Nanobody mutations against a putative lactoylglutathione lyase relative

The nanobody covered a helix, an adjoining loop and parts of the neighbouring strands on its target, a putative enzyme related to lactoylglutathione lyase from Actinomadura citrea. This surface mixed nonpolar side chains with several acidic ones, and an arginine on another helix lay at its edge. The binder met it with all three complementarity-determining regions (CDRs) and part of its framework.

Target sequence: MGIRINGIVIDANDLDLLAEFWSRLLGLAITRREDDWISLGPHFAMQKVPEAKGVKNRVHFDLVADDFPQAVALAVELGASPVGEMQEDLWQVWRDPEGNEFCICVS

Starting nanobody: QVQLQESGGGLVQAGGSLRLSCVASGRISDNNVNVWFRQAPGKERKFVAAIWGDEPTYAESVKGRFTISRDNAKNTVHLQMNSLKPEDTAVYYCHSADLRSGEQYWGKGTQVTVSS

Residues are numbered sequentially along each chain, not by an antibody convention. Structures and outcomes were computed, not measured, with each mutation judged by how its predicted interface scored. Every candidate was made from the best design so far, called the reference, and compared with it.

1. Val33Pro changed a CDR1 residue that rested against Pro69 and Val72 of the target helix. The predicted effect was negative, and the starting design remained the reference. The candidate could not be placed on the target with confidence, so its contacts were unknown. Proline restricts the backbone and removes an amide hydrogen, either of which may have disturbed this part of the binder.

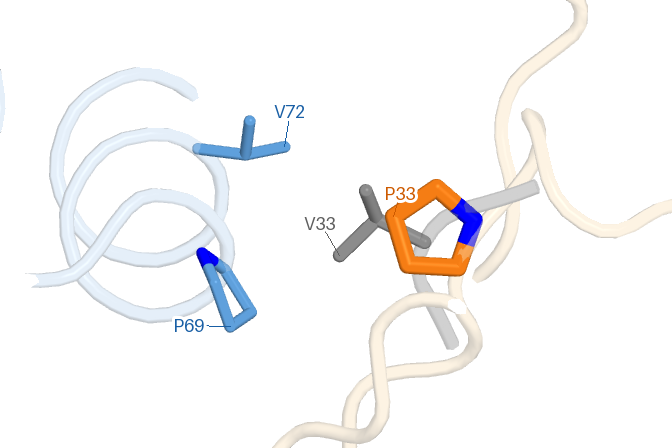
Val33Pro overlaid on the earlier design's pose, with the old side chain in gray, the new one in orange, and target Pro69 and Val72 in blue. Here and below, any dashes link polar atoms that lie close in one sampled model; the text counts only contacts that most of the models share.

2. Thr57Val altered a CDR2 residue that hydrogen-bonded to target Asp67 and lay against Asp67, Pro69 and Gln70. This candidate was predicted to bind worse and was dropped. No reliable binding arrangement emerged. Valine has nearly the shape of threonine but carries a methyl in place of the hydroxyl, which suggested that the polar group mattered beside the target's aspartate.

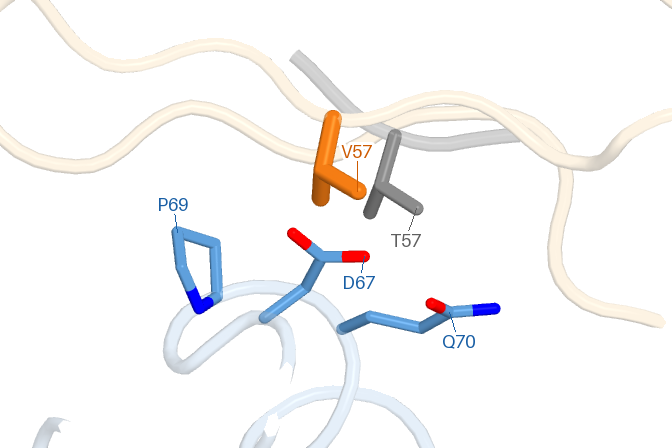
Thr57Val beside target Asp67, Pro69 and Gln70.

3. Thr57Leu put a longer, nonpolar side chain in place of the same threonine, the hydrogen-bond partner of target Asp67. The result was a predicted loss, and Thr57 stayed. The placement of the binder was again uncertain. Leucine, like valine, has no side-chain donor to offer a carboxylate, and its extra bulk may also have been hard to fit.

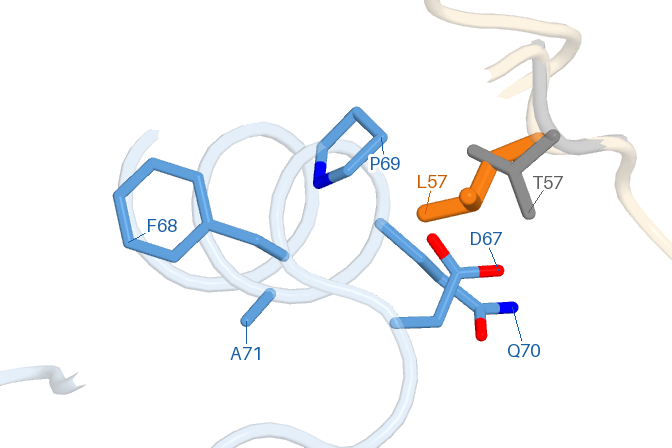
Thr57Leu overlaid on the earlier design's pose, with target Asp67, Phe68, Pro69, Gln70 and Ala71.

4. Ala97Thr enlarged a CDR3 residue that only grazed target Val72. The predicted gain was large, and this candidate became the reference. Thr97 now rested on target Pro82. Elsewhere, binder Leu99 lost its packing against target Gln92, and binder Glu44 came near the like-charged target Glu20. The branched side chain may have filled space that alanine left open beside the target loop, although these modest contact changes did not fully explain the size of the effect.

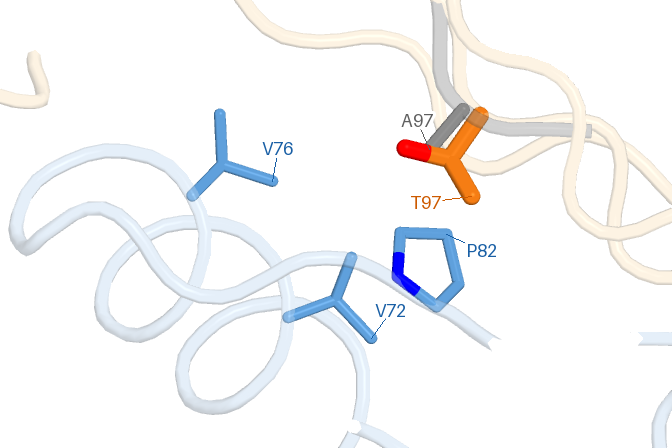
Ala97Thr with target Val72, Val76 and Pro82.

5. Gln104Met replaced a CDR3 glutamine that leaned on target Pro82. The candidate was superior by the score, so Met104 joined Thr97 in the reference. Methionine kept the contact with target Pro82 and also reached Val76 and Ser81. A flexible, nonpolar chain probably suited the space between the target's helix and loop better than an amide, which is costly to bury without hydrogen-bond partners.

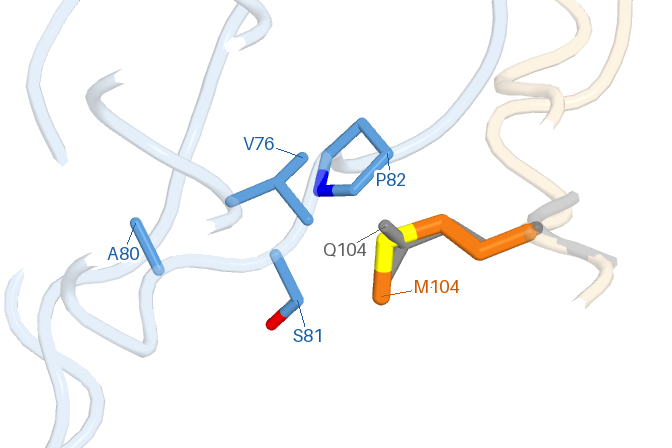
Gln104Met among target Val76, Ala80, Ser81 and Pro82.

6. Trp52Leu shrank a CDR2 side chain that spanned target Phe68, Pro69, Met86 and Val106. Predicted binding was essentially unchanged, and the reference kept its tryptophan. Leucine touched only Pro69 on the target. The wider reach of the indole ring apparently added little, a reminder that a residue with many neighbours need not be one the interface depends on.

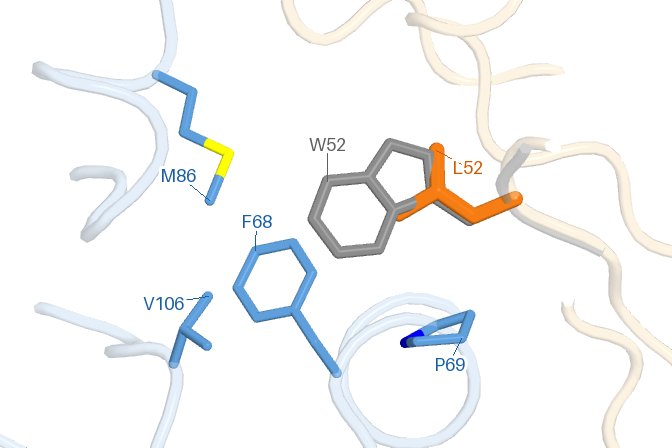
Trp52Leu with target Phe68, Pro69, Met86 and Val106.

7. Thr57Met introduced a long, flexible side chain where the CDR2 threonine had bonded to target Asp67 and touched Pro69 and Gln70. The predicted effect was strongly negative, and the mutation was discarded. Methionine contacted only Asp67, without the hydrogen bond. Binder Phe47 also lost target Gln70, and binder Trp52 lost target Val106. All three replacements at this position lacked a hydroxyl, so the site most likely favored a small hydrogen-bond donor.

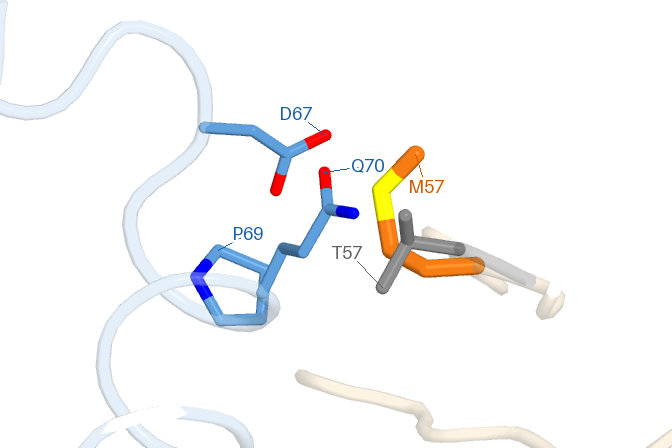
Thr57Met next to target Asp67, Pro69 and Gln70.

8. Gly102Glu added an acidic side chain to a CDR3 residue whose backbone hydrogen-bonded to that of target Gly84. The candidate was inferior by the score and was not kept. Glutamate lay along target Pro82, Val83 and Gly84 and bonded to the Gly84 backbone. Binder Thr97 gained target Trp94, while binder Leu99 gained a backbone hydrogen bond to target Gln92 but left Phe68. That lost contact, or the cost of holding a charge against a largely nonpolar stretch, may have outweighed the additions.

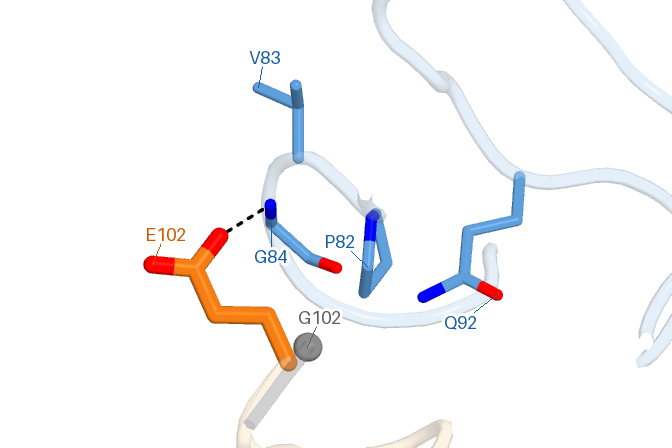
Gly102Glu with target Pro82, Val83, Gly84 and Gln92.

9. Val33Met lengthened the CDR1 side chain that sat on target Pro69 and Val72. A large predicted loss followed, and valine was retained. Methionine touched the same target residues, but binder Thr57 no longer packed against target Asp67, nor binder Leu99 against target Phe68. The longer chain may have pushed neighbouring parts of the interface out of position.

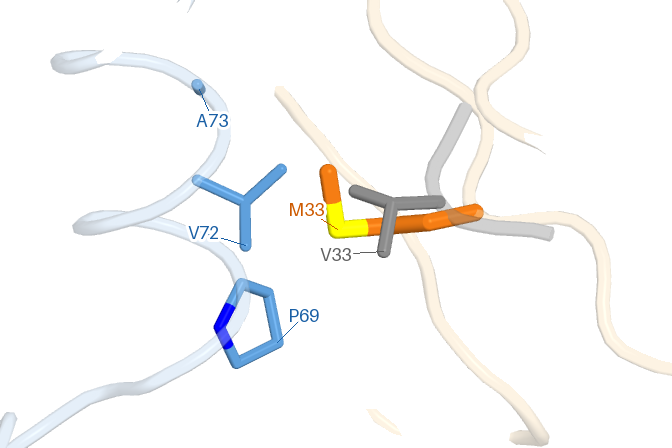
Val33Met against target Pro69, Val72 and Ala73.

10. Gly102Thr placed a small, branched, polar residue at the CDR3 glycine that shared a backbone hydrogen bond with target Gly84. The predicted effect was neutral, leaving the reference as it was. Threonine contacted target Pro82 and Gly84 without that bond, and the backbone of binder Leu99 gained a hydrogen bond to target Gln92. The new interactions may have roughly balanced the one given up.

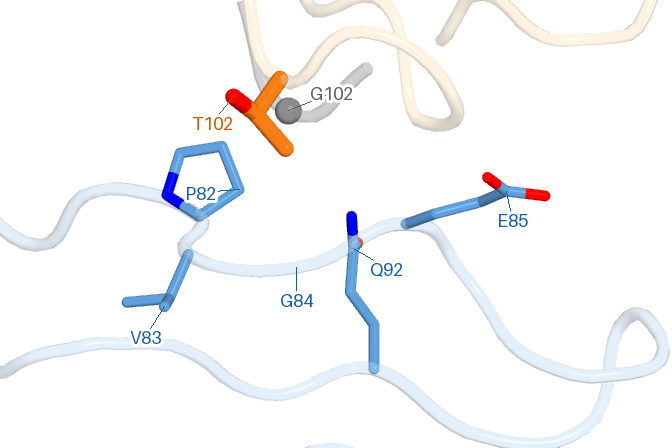
Gly102Thr with target Pro82, Val83, Gly84, Glu85 and Gln92.

11. Gly102Ala added just a methyl group to that glycine, the backbone partner of target Gly84. This candidate was predicted to bind better and became the reference, carrying Thr97, Ala102 and Met104. Alanine lost the backbone bond but fitted against target Pro82, Val83 and Gly84. As with glutamate, binder Thr97 reached target Trp94 and binder Leu99 bonded to target Gln92, yet here Leu99 stayed on target Phe68. A methyl seemed to supply useful packing without the charge of glutamate or the polar branch of threonine.

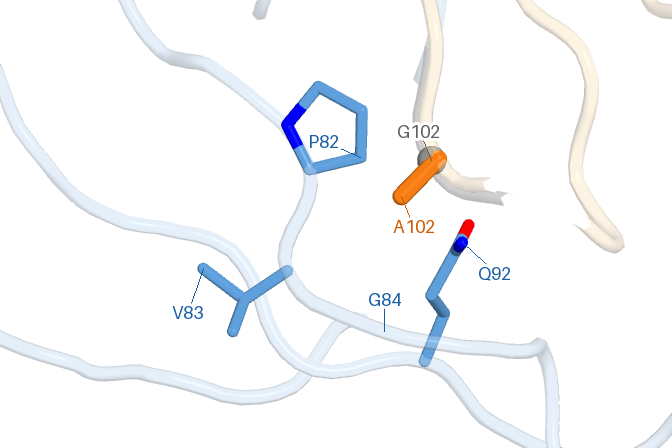
Gly102Ala beside target Pro82, Val83, Gly84 and Gln92.

12. Leu99Pro changed a CDR3 residue that pressed on target Phe68 and Met86, and whose backbone hydrogen-bonded to Gln92 and to the Met86 backbone. The candidate was far inferior by the score and was set aside. Proline kept the Met86 contact and both modelled hydrogen bonds but did not reach Phe68. The missing nonpolar contact was a likely cause, perhaps compounded by the constraint that proline imposes on a loop.

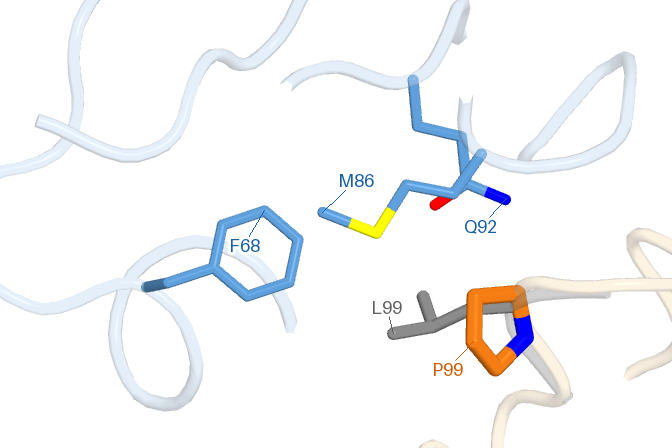
Leu99Pro with target Phe68, Met86 and Gln92.

13. Leu99Asn exchanged the leucine lying on target Phe68 and Met86 for a polar residue of similar outline. Binding was predicted to be worse, so leucine stayed. Asparagine preserved the packing and backbone bond with target Met86, but lost both the Phe68 contact and the bond to Gln92. An amide was probably a poor match for a patch formed by an aromatic ring and a methionine.

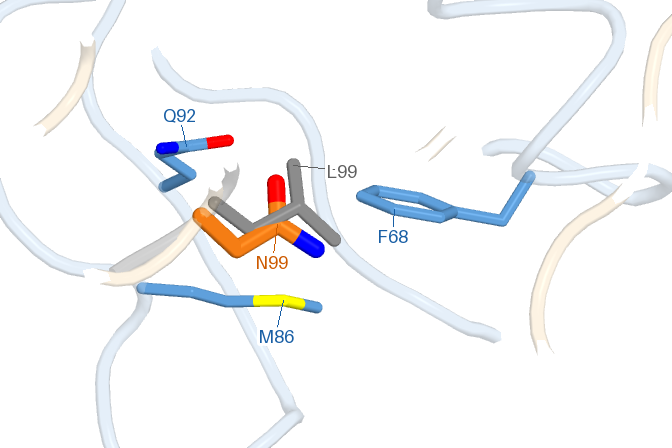
Leu99Asn near target Phe68, Met86 and Gln92.

14. Leu99Ile moved the branch point of the side chain that touched target Phe68 and Met86, keeping its volume and nonpolar character. This brought a predicted loss, and the reference stood. Isoleucine held both backbone hydrogen bonds and lay against target Met86 and Gln92, but missed Phe68. All three replacements shared that absence, which suggested that the position needed leucine's shape and reach as well as its hydrophobicity.

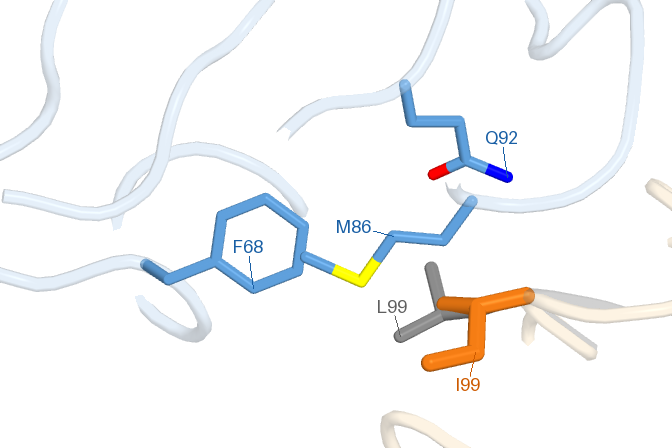
Leu99Ile alongside target Phe68, Met86 and Gln92.

15. Arg100Lys swapped one basic residue for another in CDR3, where arginine lay against target Glu85 and formed a salt bridge with it. The candidate scored about level with the reference, which kept arginine. Lysine still touched Glu85 but made no salt bridge. The ion pair apparently contributed little, as is common where water can compete for the charges.

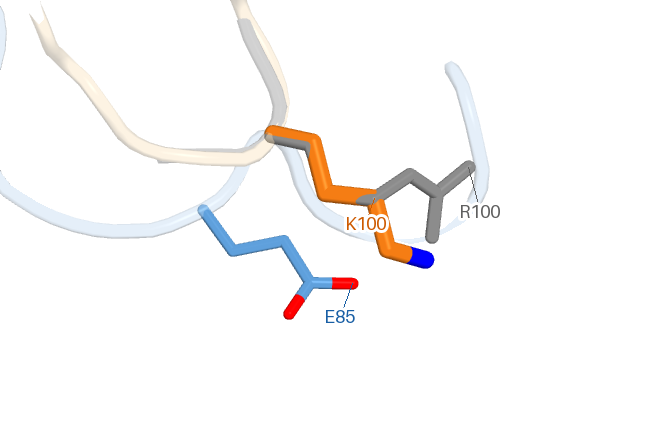
Arg100Lys with target Glu85.

16. Ala50Arg put a long, charged side chain at a CDR2 alanine that sat against target Pro69. The candidate was predicted to bind much worse and was rejected. It gave no dependable model of the complex from which to read contacts. A plausible explanation was that a space suited to a methyl group could accept neither the bulk nor the charge of arginine.

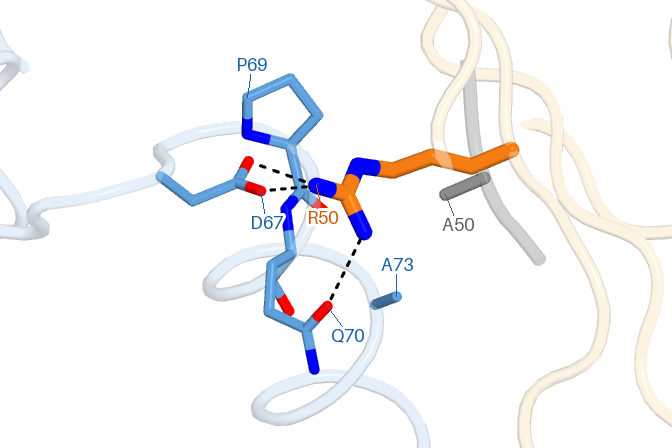
Ala50Arg with target Asp67, Pro69, Gln70 and Ala73.

17. Val35Ile added one carbon to a CDR1 residue in contact with target Ala73. There was no clear predicted gain or loss, and valine remained. Isoleucine kept that contact, while packing was lost between binder Phe37 and target Ala73, binder Ala50 and target Pro69, and binder Thr57 and target Asp67. The contacts did not explain why these losses carried no evident cost.

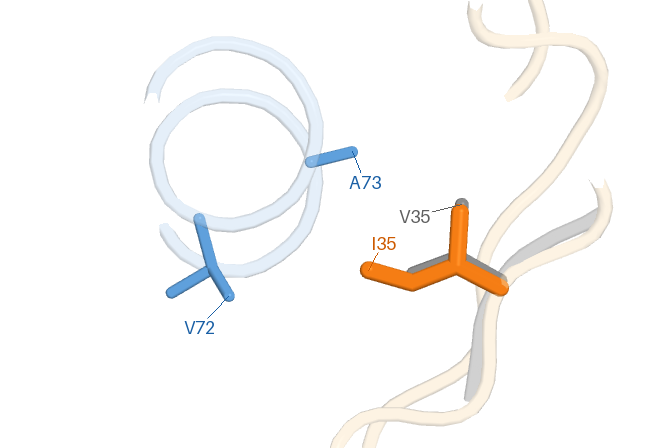
Val35Ile beside target Val72 and Ala73.

18. Glu55Val removed a negative charge from a CDR2 position that, in the reference, only brushed target Pro69. Predicted binding stayed about the same, and the mutation was not adopted. Valine made equally little contact. The position probably lay too far out on the rim for either side chain to matter much.

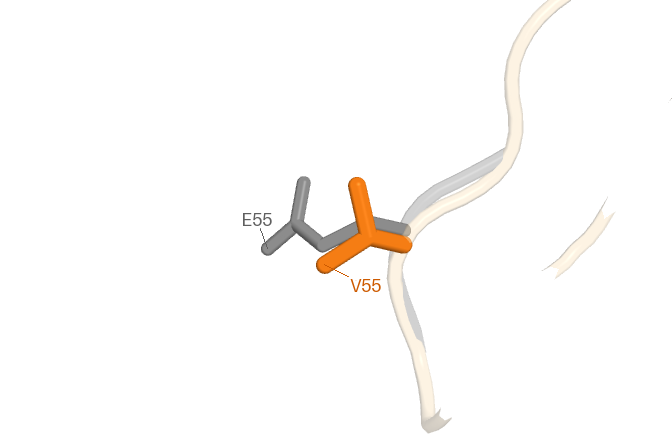
Glu55Val, with no target residue close enough to be drawn.

19. Arg100Thr replaced the CDR3 arginine that was salt-bridged to target Glu85 with a short, uncharged residue. The score showed no appreciable change, and Arg100 was kept. Threonine still lay against Glu85, without an ion pair. Together with the lysine candidate, this suggested that neither the salt bridge nor the positive charge was needed here.

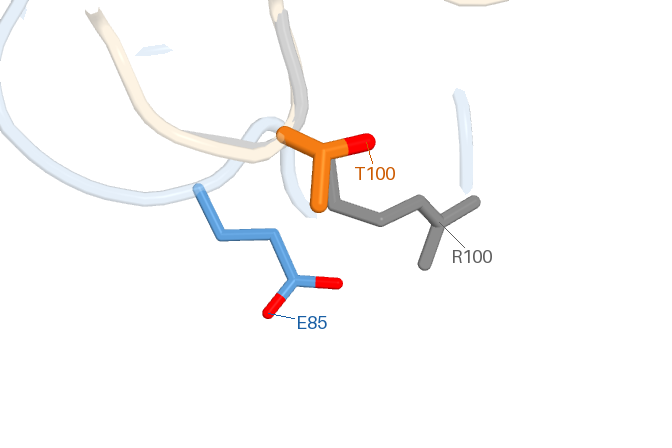
Arg100Thr next to target Glu85.

The best design overall was candidate 11, which combined Ala97Thr, Gly102Ala and Gln104Met, all in CDR3. It was predicted to bind far better than the starting nanobody, and its interface was modelled with confidence.

Final nanobody: QVQLQESGGGLVQAGGSLRLSCVASGRISDNNVNVWFRQAPGKERKFVAAIWGDEPTYAESVKGRFTISRDNAKNTVHLQMNSLKPEDTAVYYCHSTDLRSAEMYWGKGTQVTVSS

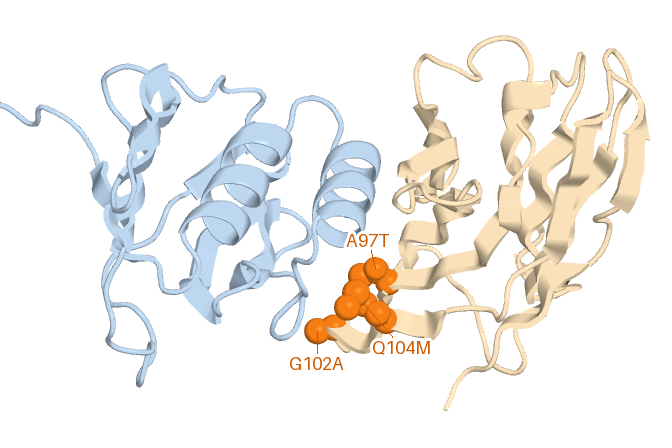
The whole final complex, with the target in pale blue, the binder in pale orange, and the side chains changed by Ala97Thr, Gly102Ala and Gln104Met as orange spheres.

On this target, the predictions favored close, uncharged packing of CDR3 along the loop from target Ser81 to Met86. That meant threonine at binder position 97, which ended up against target Trp94, alanine at 102 against target Pro82 to Gly84, and methionine at 104 between target Val76 and Pro82. They also favored keeping binder Leu99, whose backbone paired with target Met86 while its side chain reached Phe68.

Against the target helix, the predictions favored compact binder residues: valine at 33, alanine at 50, and threonine at 57 with its hydroxyl available to target Asp67. The binder's framework aromatics Phe37, Phe47 and Trp106 also covered this helix, but they were never mutated, so their contribution remained untested. Binder positions 35, 52, 55 and 100 tolerated the replacements tried, with no predicted benefit. The changes to avoid, by these predictions, were long side chains at binder positions 33 and 50, proline at 33 or 99, nonpolar substitutes at 57, glutamate at 102, and replacements at 99 that gave up the contact with target Phe68.